The binder covers a largely hydrophobic patch on the YopX family protein from Helicobacter sp. CPD2-1, formed by strands, loops and short helical stretches, with acidic side chains along its borders. The starting design, a 63-residue minibinder, lays its first helix across this patch, while its second helix and the following loop meet the target's N-terminus. All structures and binding outcomes here come from computational prediction, not from experiments.

Target sequence: MKLKDFDFRIWDNGQKYAGEVVKKYIGLQGFSDDVEVELWSGFHDSKGVKIYEGDIVQDSQGNTLVVSDSVIAIIKKIDVEVIGNIHENAELRGQNE

Starting binder: MSKRDRILAIILLKFARFEARQKDPGDTDERTIREIFKDLFRENPDEFPGLDPDEVFDILMAQ

Structure prediction before any mutation:
Amino acid sequence: MKLKDFDFRIWDNGQKYAGEVVKKYIGLQGFSDDVEVELWSGFHDSKGVKIYEGDIVQDSQGNTLVVSDSVIAIIKKIDVEVIGNIHENAELRGQNE
Amino acid sequence: MSKRDRILAIILLKFARFEARQKDPGDTDERTIREIFKDLFRENPDEFPGLDPDEVFDILMAQ
Repeated sequence: MKLKDFDFRIWDNGQKYAGEVVKKYIGLQGFSDDVEVELWSGFHDSKGVKIYEGDIVQDSQGNTLVVSDSVIAIIKKIDVEVIGNIHENAELRGQNE
Repeated sequence: MSKRDRILAIILLKFARFEARQKDPGDTDERTIREIFKDLFRENPDEFPGLDPDEVFDILMAQ
């Protein structure tokens, strides 16, 4: 798979950058050493919103989970809705233990 | 390697981890995370000129 076809986002100093913007400017922008890369999971939520790493999703029972590679098998089996992310909505963080 | 190289290589590593985690039951010929990473690295030759995929993988995993 070509790098230009990867769907991802980054966070740098609390600011979100779309993967397309990053692909054009990487090497030209002063991103910090602490950038966080968040890959698209390959799935959409119940409303058609793309689910990324670091998103906070909620099931029909009100339970919340933070999206990561370790929970992707669960998310693909149930209906969820993206309700926020760990960068903007730390108070919504679920318990995915 | 440059910050550009590191960020792009991290993207490939994360995809390799996602692929490894999404295995179907009954798949008997599965690549390791390293093997998936190296395949992706080699599919993007213009992005990493002069870099060795095993060396880059080892650098990322040591962090």

Each step mutates the current lead, the best binder so far, and is compared with it. Mutations always refer to the binder.

## Step 1: Position 43

Problem: What does E43→Q do in the binder's second helix?

Solution: It is predicted to be harmless but no help, so the starting design remains the lead. Glutamine keeps the glutamate's hydrogen bonds to the backbone of target M1 and, through its own backbone, to target K2. The negative charge appears dispensable.

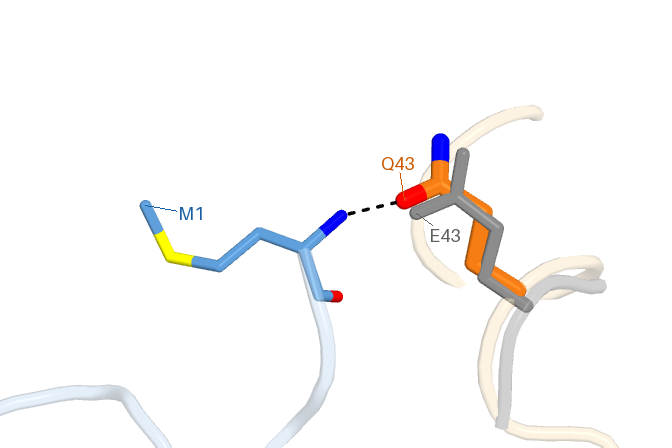
E43→Q beside target M1, with the old side chain gray, the new one orange and target residues blue. Each close-up shows one of several predicted models, with close polar atoms joined by dashes; a bond that most other predictions lack is treated as absent in the text.

## Step 2: Position 43 again

Problem: What about the shorter amide of E43→N?

Solution: The modelled interaction stays about the same, and E43 is kept. Asparagine loses the hydrogen bond to target M1, while the backbone bond to target K2 survives. This side chain's bond to M1 therefore seems to contribute little.

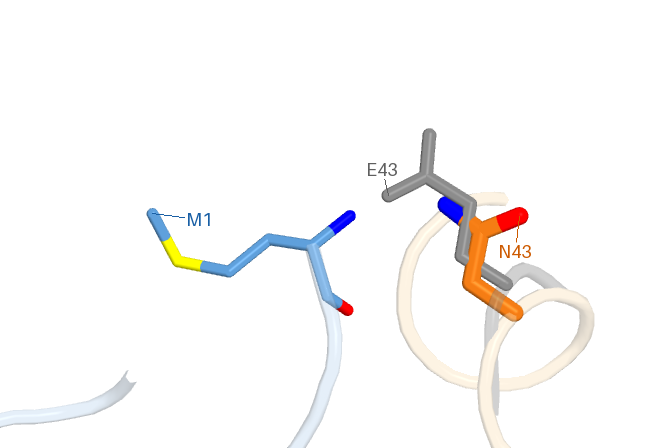
E43→N, shown with target M1.

## Step 3: Position 14

Problem: How does K14→F, midway along the first helix, affect the design?

Solution: The variant scores far below the lead and is discarded, with no reliable placement on the target. The lysine lies against target V37 and L39, hydrogen-bonds to the V37 backbone and forms a salt bridge with target E53. Phenylalanine offers hydrophobic surface but can make neither polar interaction, a likely reason for the loss.

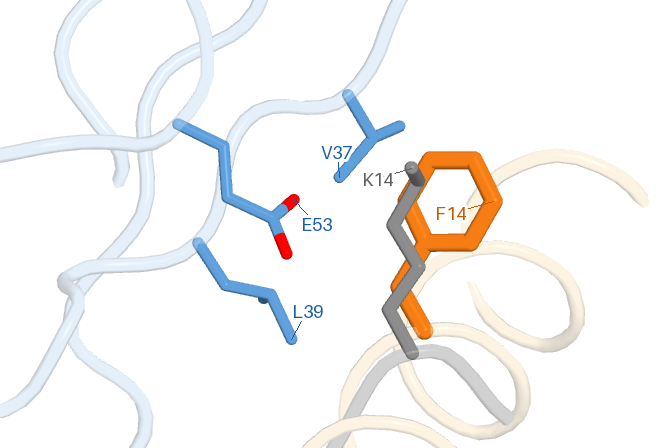
K14→F with target V37, L39 and E53.

## Step 4: Position 18

Problem: One helical turn further along, what comes of F18→M?

Solution: This design is expected to be a stronger binder and becomes the current lead. Like the phenylalanine, methionine rests against target L39, S41 and E53, but in this model it reaches target I72 in place of D69. A flexible chain may fit this partly polar site more easily than a rigid ring.

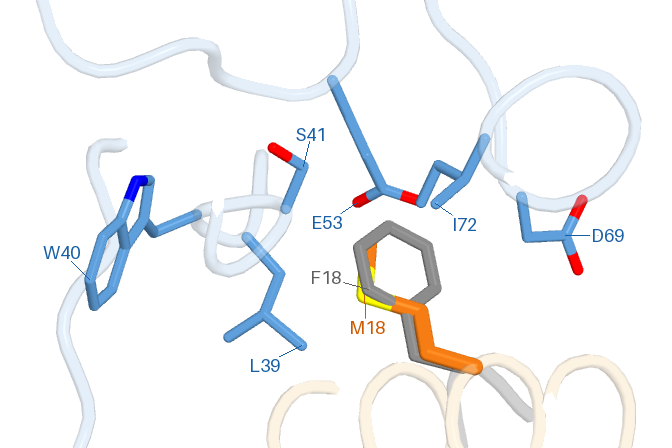
F18→M among target L39, W40, S41, E53, D69 and I72.

## Step 5: Position 8

Problem: What happens when L8→A trims a side chain early in the first helix?

Solution: The modelled interaction gets stronger, and A8 joins M18 in the lead. Leucine presses against target L3 and I26, whereas alanine only grazes target L3 and L28. Meanwhile, binder I7 gains contact with target L28, and binder R17 forms a salt bridge with target D69. Removing bulk may let the helix settle better as a whole.

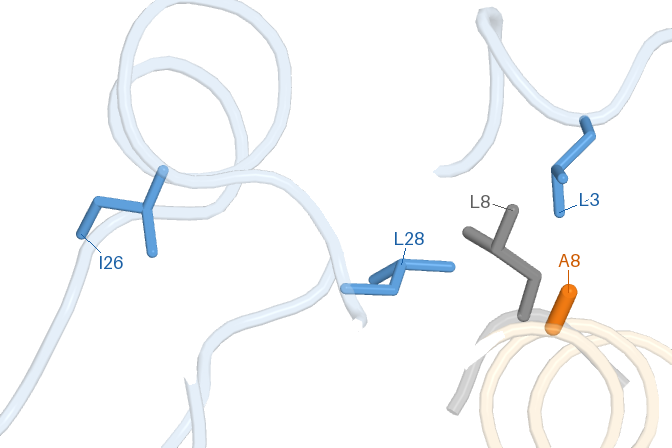
L8→A near target L3, I26 and L28.

## Step 6: Positions 7, 11 and 40

Problem: How does I7→S + I11→M + L40→I, spanning both helices, fare?

Solution: It is predicted to be very harmful, yields no trustworthy complex and is dropped. In the lead, binder I7 covers target L28 and V35, binder I11 sits among target L3, F6, F8, L28 and V37, and binder L40 meets target F6. Adding a polar serine while reshaping the other side chains probably disrupts this hydrophobic core, though no single mutation can be blamed.

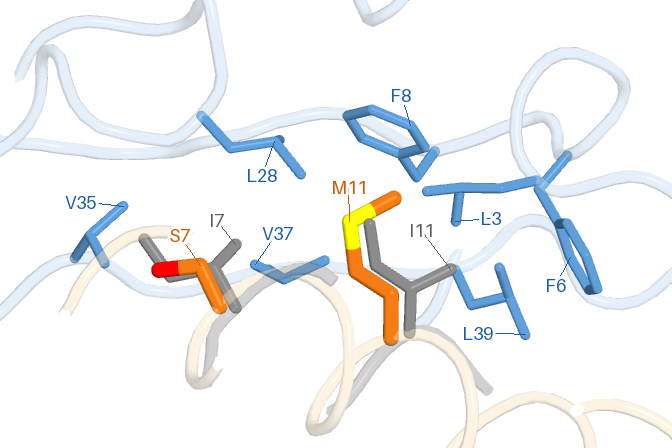
I7→S and I11→M laid onto the earlier design's pose, with target L3, F6, F8, L28, V35, V37 and L39.

## Step 7: Position 8 again

Problem: What is the effect of a branched side chain, A8→I?

Solution: The result is expected to be a weaker binder, so alanine stays. Isoleucine makes fuller contact with target L3 and L28, but binder I11 loses target L3 and binder M18 loses target D69. As with leucine, bulk here seems to compromise the fit elsewhere.

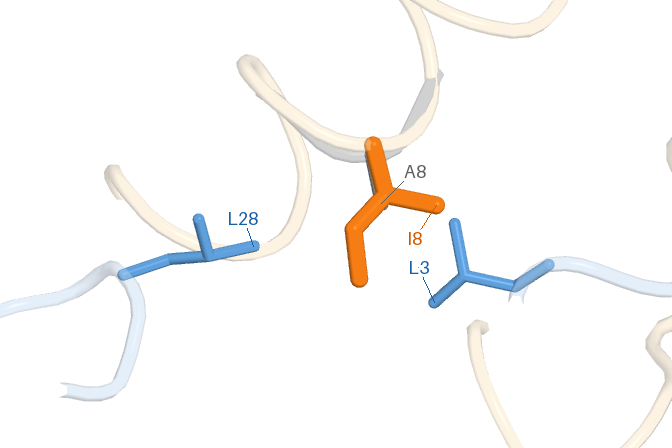
A8→I beside target L3 and L28.

## Step 8: Position 47

Problem: In the loop after the second helix, what does E47→Y do?

Solution: It scores below the current lead and is set aside. Both side chains lie against target L3, so the ring finds no new partner. Further away, binder R17 loses its salt bridge to target D69, and binder Q22 its backbone hydrogen bond to target K76. The contacts at position 47 itself do not explain the decline.

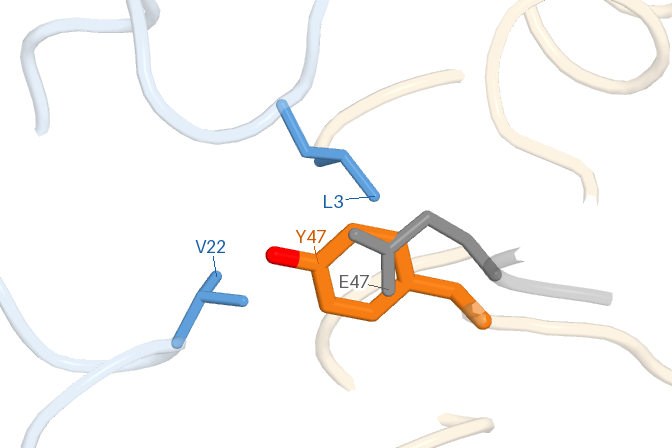
E47→Y with target L3 and V22.

## Step 9: Positions 46 and 47

Problem: What if the neighboring residue changes too, in D46→E + E47→Y?

Solution: The pair is predicted to be harmful and is not kept. Where the aspartate has no lasting contact with the target, the longer glutamate forms a salt bridge with target K2. Tyrosine again meets target L3, while binder I11 loses touch with it. The added salt bridge, perhaps too exposed to solvent to count for much, does not rescue the tyrosine variant.

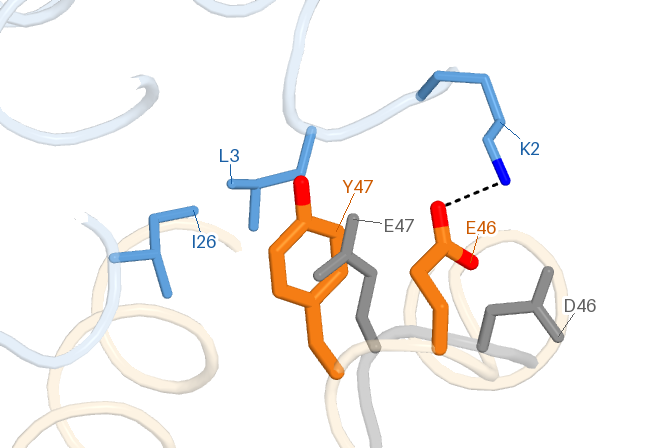
D46→E + E47→Y near target K2, L3 and I26.

## Step 10: Positions 4, 11 and 15

Problem: How does the first helix respond to R4→Y + I11→V + F15→L?

Solution: The modelled interaction gets much weaker, and the lead is unchanged. Position 4 moves from target Q29 to K23 and I26. Valine keeps target L3, F6 and F8 but not L28 or V37, and leucine keeps target F6 but not M1 or L39. Shrinking two central side chains together may loosen the packing, although the tyrosine could also be responsible.

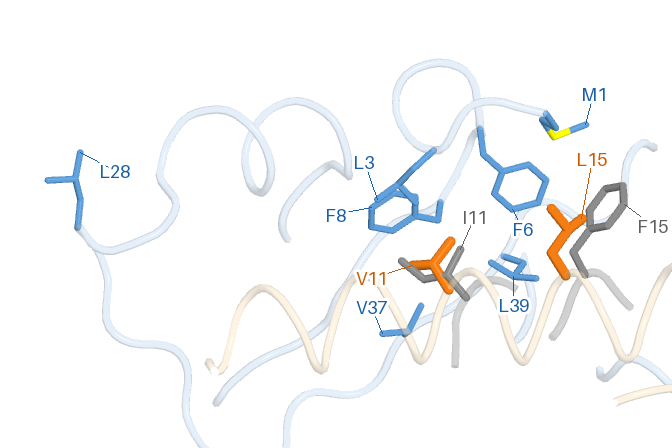
I11→V and F15→L with target M1, L3, F6, F8, L28, V37 and L39.

## Step 11: Positions 8 and 44

Problem: What follows from lengthening a helix residue and a loop residue with A8→M + N44→Q?

Solution: This variant is expected to be a weaker binder and is left behind. Glutamine reproduces the asparagine's hydrogen bonds to the backbone of target M1 and L3. Methionine contacts target L3 and I26, as the original leucine does, and binder I7 shifts from target L28 to I26. That fits a preference for a small residue at position 8, but a cost from Q44 cannot be excluded.

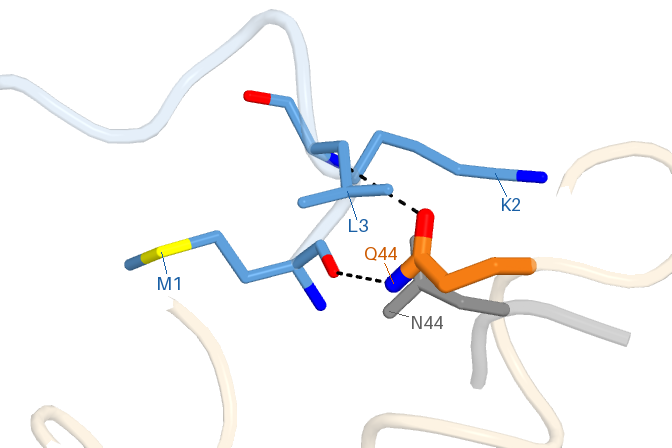
N44→Q beside target M1, K2 and L3.

## Step 12: Position 3

Problem: At the start of the first helix, what does K3→Y bring?

Solution: It scores below the lead, so lysine is retained. Lysine touches target Q29, hydrogen-bonds to the backbone of target F31 and pairs with target D33. Tyrosine instead leans on F31 and bonds to the backbone of target S32. Binder I7 also loses target L28, and binder R17 its salt bridge, suggesting that the ring nudges the helix out of position.

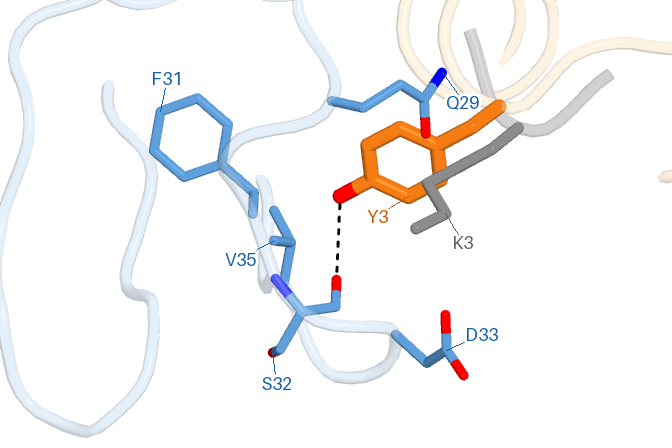
K3→Y with target Q29, F31, S32, D33 and V35.

## Step 13: Position 3 again

Problem: How does K3→P compare with the lead?

Solution: It is predicted to be harmless, with no gain that would change the lead. Proline makes no persistent contact with the target, while binder I7 picks up target F31 and binder I10 picks up target V37. Proline is often tolerated in a helix's first turn. Since the lysine's salt bridge proves dispensable in the model, tyrosine's penalty more likely comes from its bulk.

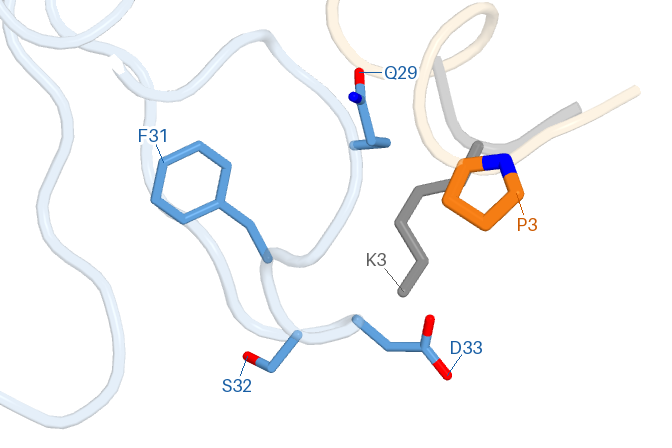
K3→P near target Q29, F31, S32 and D33.

## Step 14: Positions 12, 14 and 43

Problem: What is the outcome of L12→A + K14→I + E43→F, across both helices?

Solution: The design is expected to be a far weaker binder and is abandoned, as no convincing bound arrangement emerges. The mutations remove the leucine that meets target F6, the lysine that engages target V37 and E53, and the glutamate that bonds to target M1. Given step 3, the missing lysine is a plausible cause, but the effects cannot be separated.

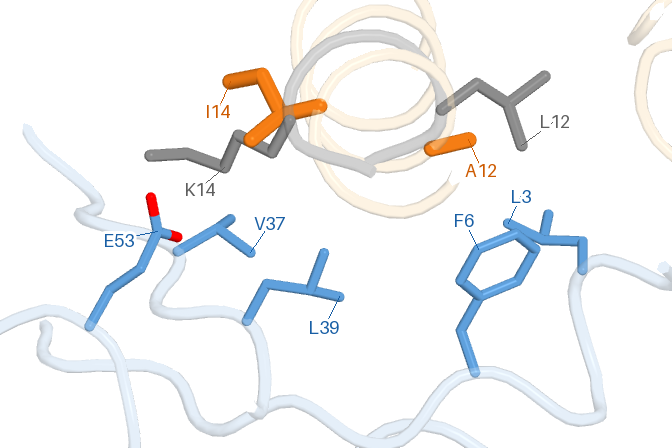
L12→A and K14→I laid onto the earlier design's pose, with target L3, F6, V37, L39 and E53.

## Step 15: Positions 14, 43 and 47

Problem: What about the polar replacements K14→H + E43→R + E47→N?

Solution: They score far below the current lead, give no dependable pose and are not adopted. Histidine is shorter than lysine and mostly uncharged, so it is unlikely to bridge target E53 and the V37 backbone. The other mutations alter side chains that meet target M1 and L3 and may share the blame. Still, every variant lacking K14 loses its pose.

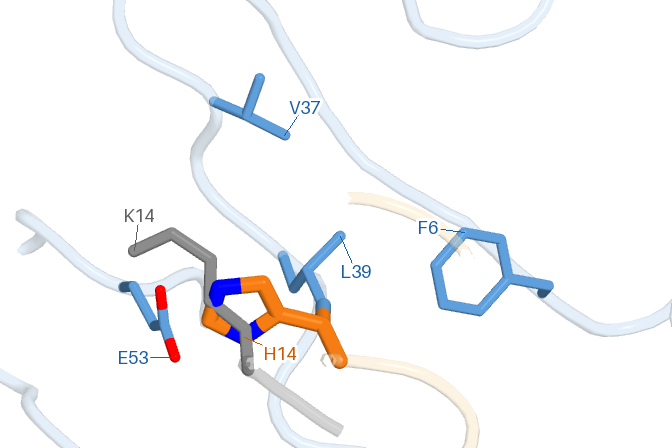
K14→H with target F6, V37, L39 and E53.

## Step 16: Positions 8, 15 and 18

Problem: Where does A8→L + F15→I + M18→R, all in the first helix, leave the design?

Solution: The modelled interaction gets weaker, and the lead holds. Arginine forms salt bridges with target E53 and D69 and a hydrogen bond to the backbone of target W40. However, isoleucine keeps target F6 and L39 without reaching M1, and leucine returns to target L3 and I26, undoing step 5. The new polar bonds do not carry the combination, and arginine's own effect remains unknown.

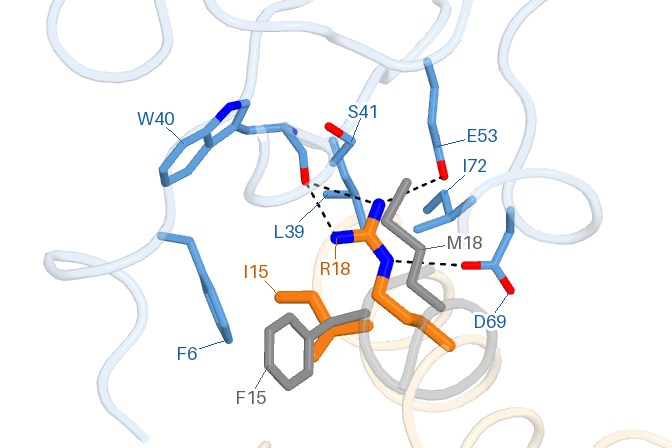
F15→I and M18→R among target F6, L39, W40, S41, E53, D69 and I72.

## Step 17: Positions 12 and 15

Problem: What does rearranging the first helix's rings with L12→F + F15→H achieve?

Solution: The pair is predicted to be helpful and enters the lead alongside A8 and M18. Phenylalanine at 12 extends the leucine's contact with target F6 to target L3. Histidine at 15 keeps target M1 and F6 but gives up L39. Better coverage of the L3 and F6 patch may explain the gain, though neither mutation is tested alone. It comes despite lost salt bridges from binder R17 to target D69 and binder D24 to target K76.

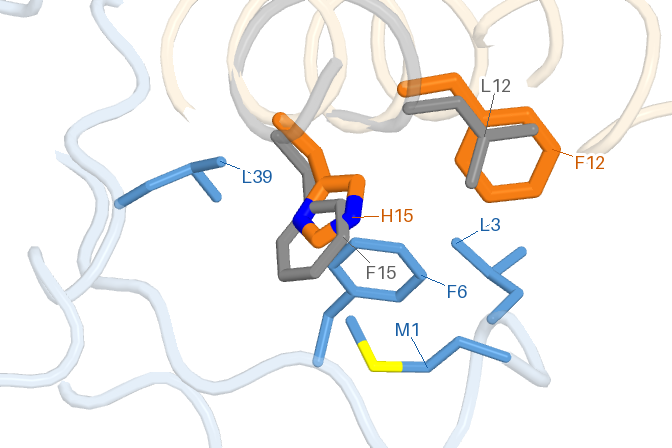
L12→F + F15→H with target M1, L3, F6 and L39.

## Step 18: Position 3 in the new lead

Problem: What does K3→P do in this background?

Solution: It scores about level with the lead, and K3 stays. Proline rests against target S32 and D33, without the lysine's salt bridge to D33 or hydrogen bond to the target F31 backbone. Once again, those bonds appear optional.

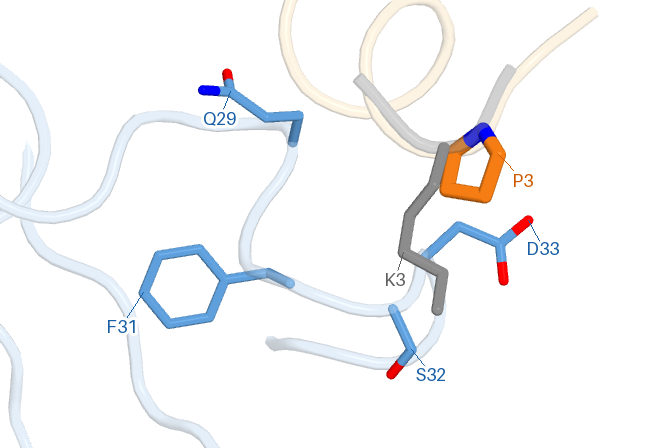
K3→P shown with target Q29, F31, S32 and D33.

## Step 19: Positions 10, 11 and 22

Problem: How does I10→T + I11→V + Q22→L, along the first helix, turn out?

Solution: It is expected to be a stronger binder and takes over as the lead. Threonine preserves the contact with target V37, while valine holds target F6 and F8 but releases L3 and V37. Leucine meets target F43 and I72, as glutamine does, and may suit these hydrophobic partners better, though the credit cannot be divided. I11→V also features in step 10, so its value may depend on the accompanying mutations.

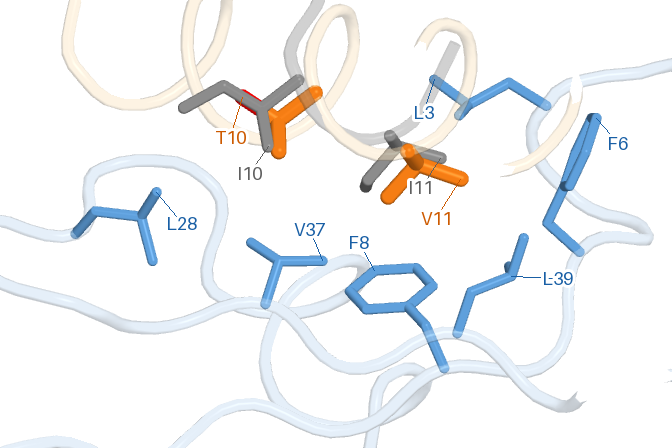
I10→T and I11→V with target L3, F6, F8, L28, V37 and L39.

## The resulting design

The best design overall carries L8→A + I10→T + I11→V + L12→F + F15→H + F18→M + Q22→L. It is expected to be a much stronger binder than the starting design, and its interface is modelled with confidence.

Final binder: MSKRDRIAATVFLKHARMEARLKDPGDTDERTIREIFKDLFRENPDEFPGLDPDEVFDILMAQ

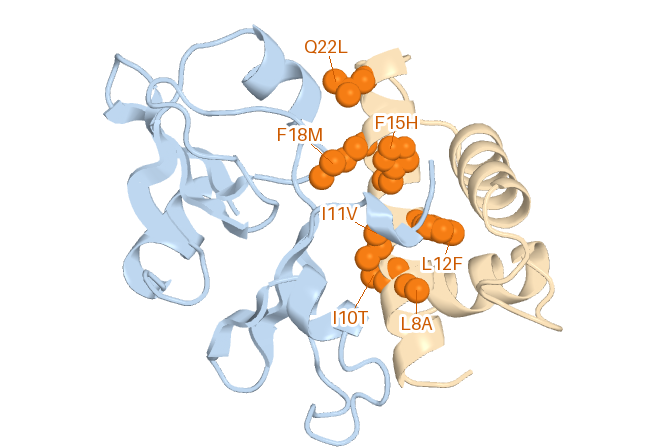
The whole final complex, with the target pale blue, the binder pale orange and side chains that differ from the start as orange spheres.

## What this target wants

Above all, the predictions favor lysine at binder position 14, long enough to lie across target V37 and L39 while bonding to the V37 backbone and E53. Around it, they favor well-fitted hydrophobic packing: binder I7 on target V35, V11 on target F6 and F8, and F12 on target L3 and F6, with binder H15 and L40 also meeting F6. Further along, flexible M18 suits the site around target L39 and S41, and binder L22 covers target F43 and I72. Support for T10, V11, F12, H15 and L22 comes only from combinations.

Binder N44 hydrogen-bonds to the target's N-terminal backbone, while neighboring position 43 accepts glutamate or either amide. Position 8 does best with a small alanine.

The predictions argue against replacing K14, adding bulk at position 8, placing tyrosine at 3 or 47, and changing 7, 11 and 40 together as in step 6. Extra salt bridges are no guarantee of improvement: on this surface, the fit of the whole first helix appears to matter more.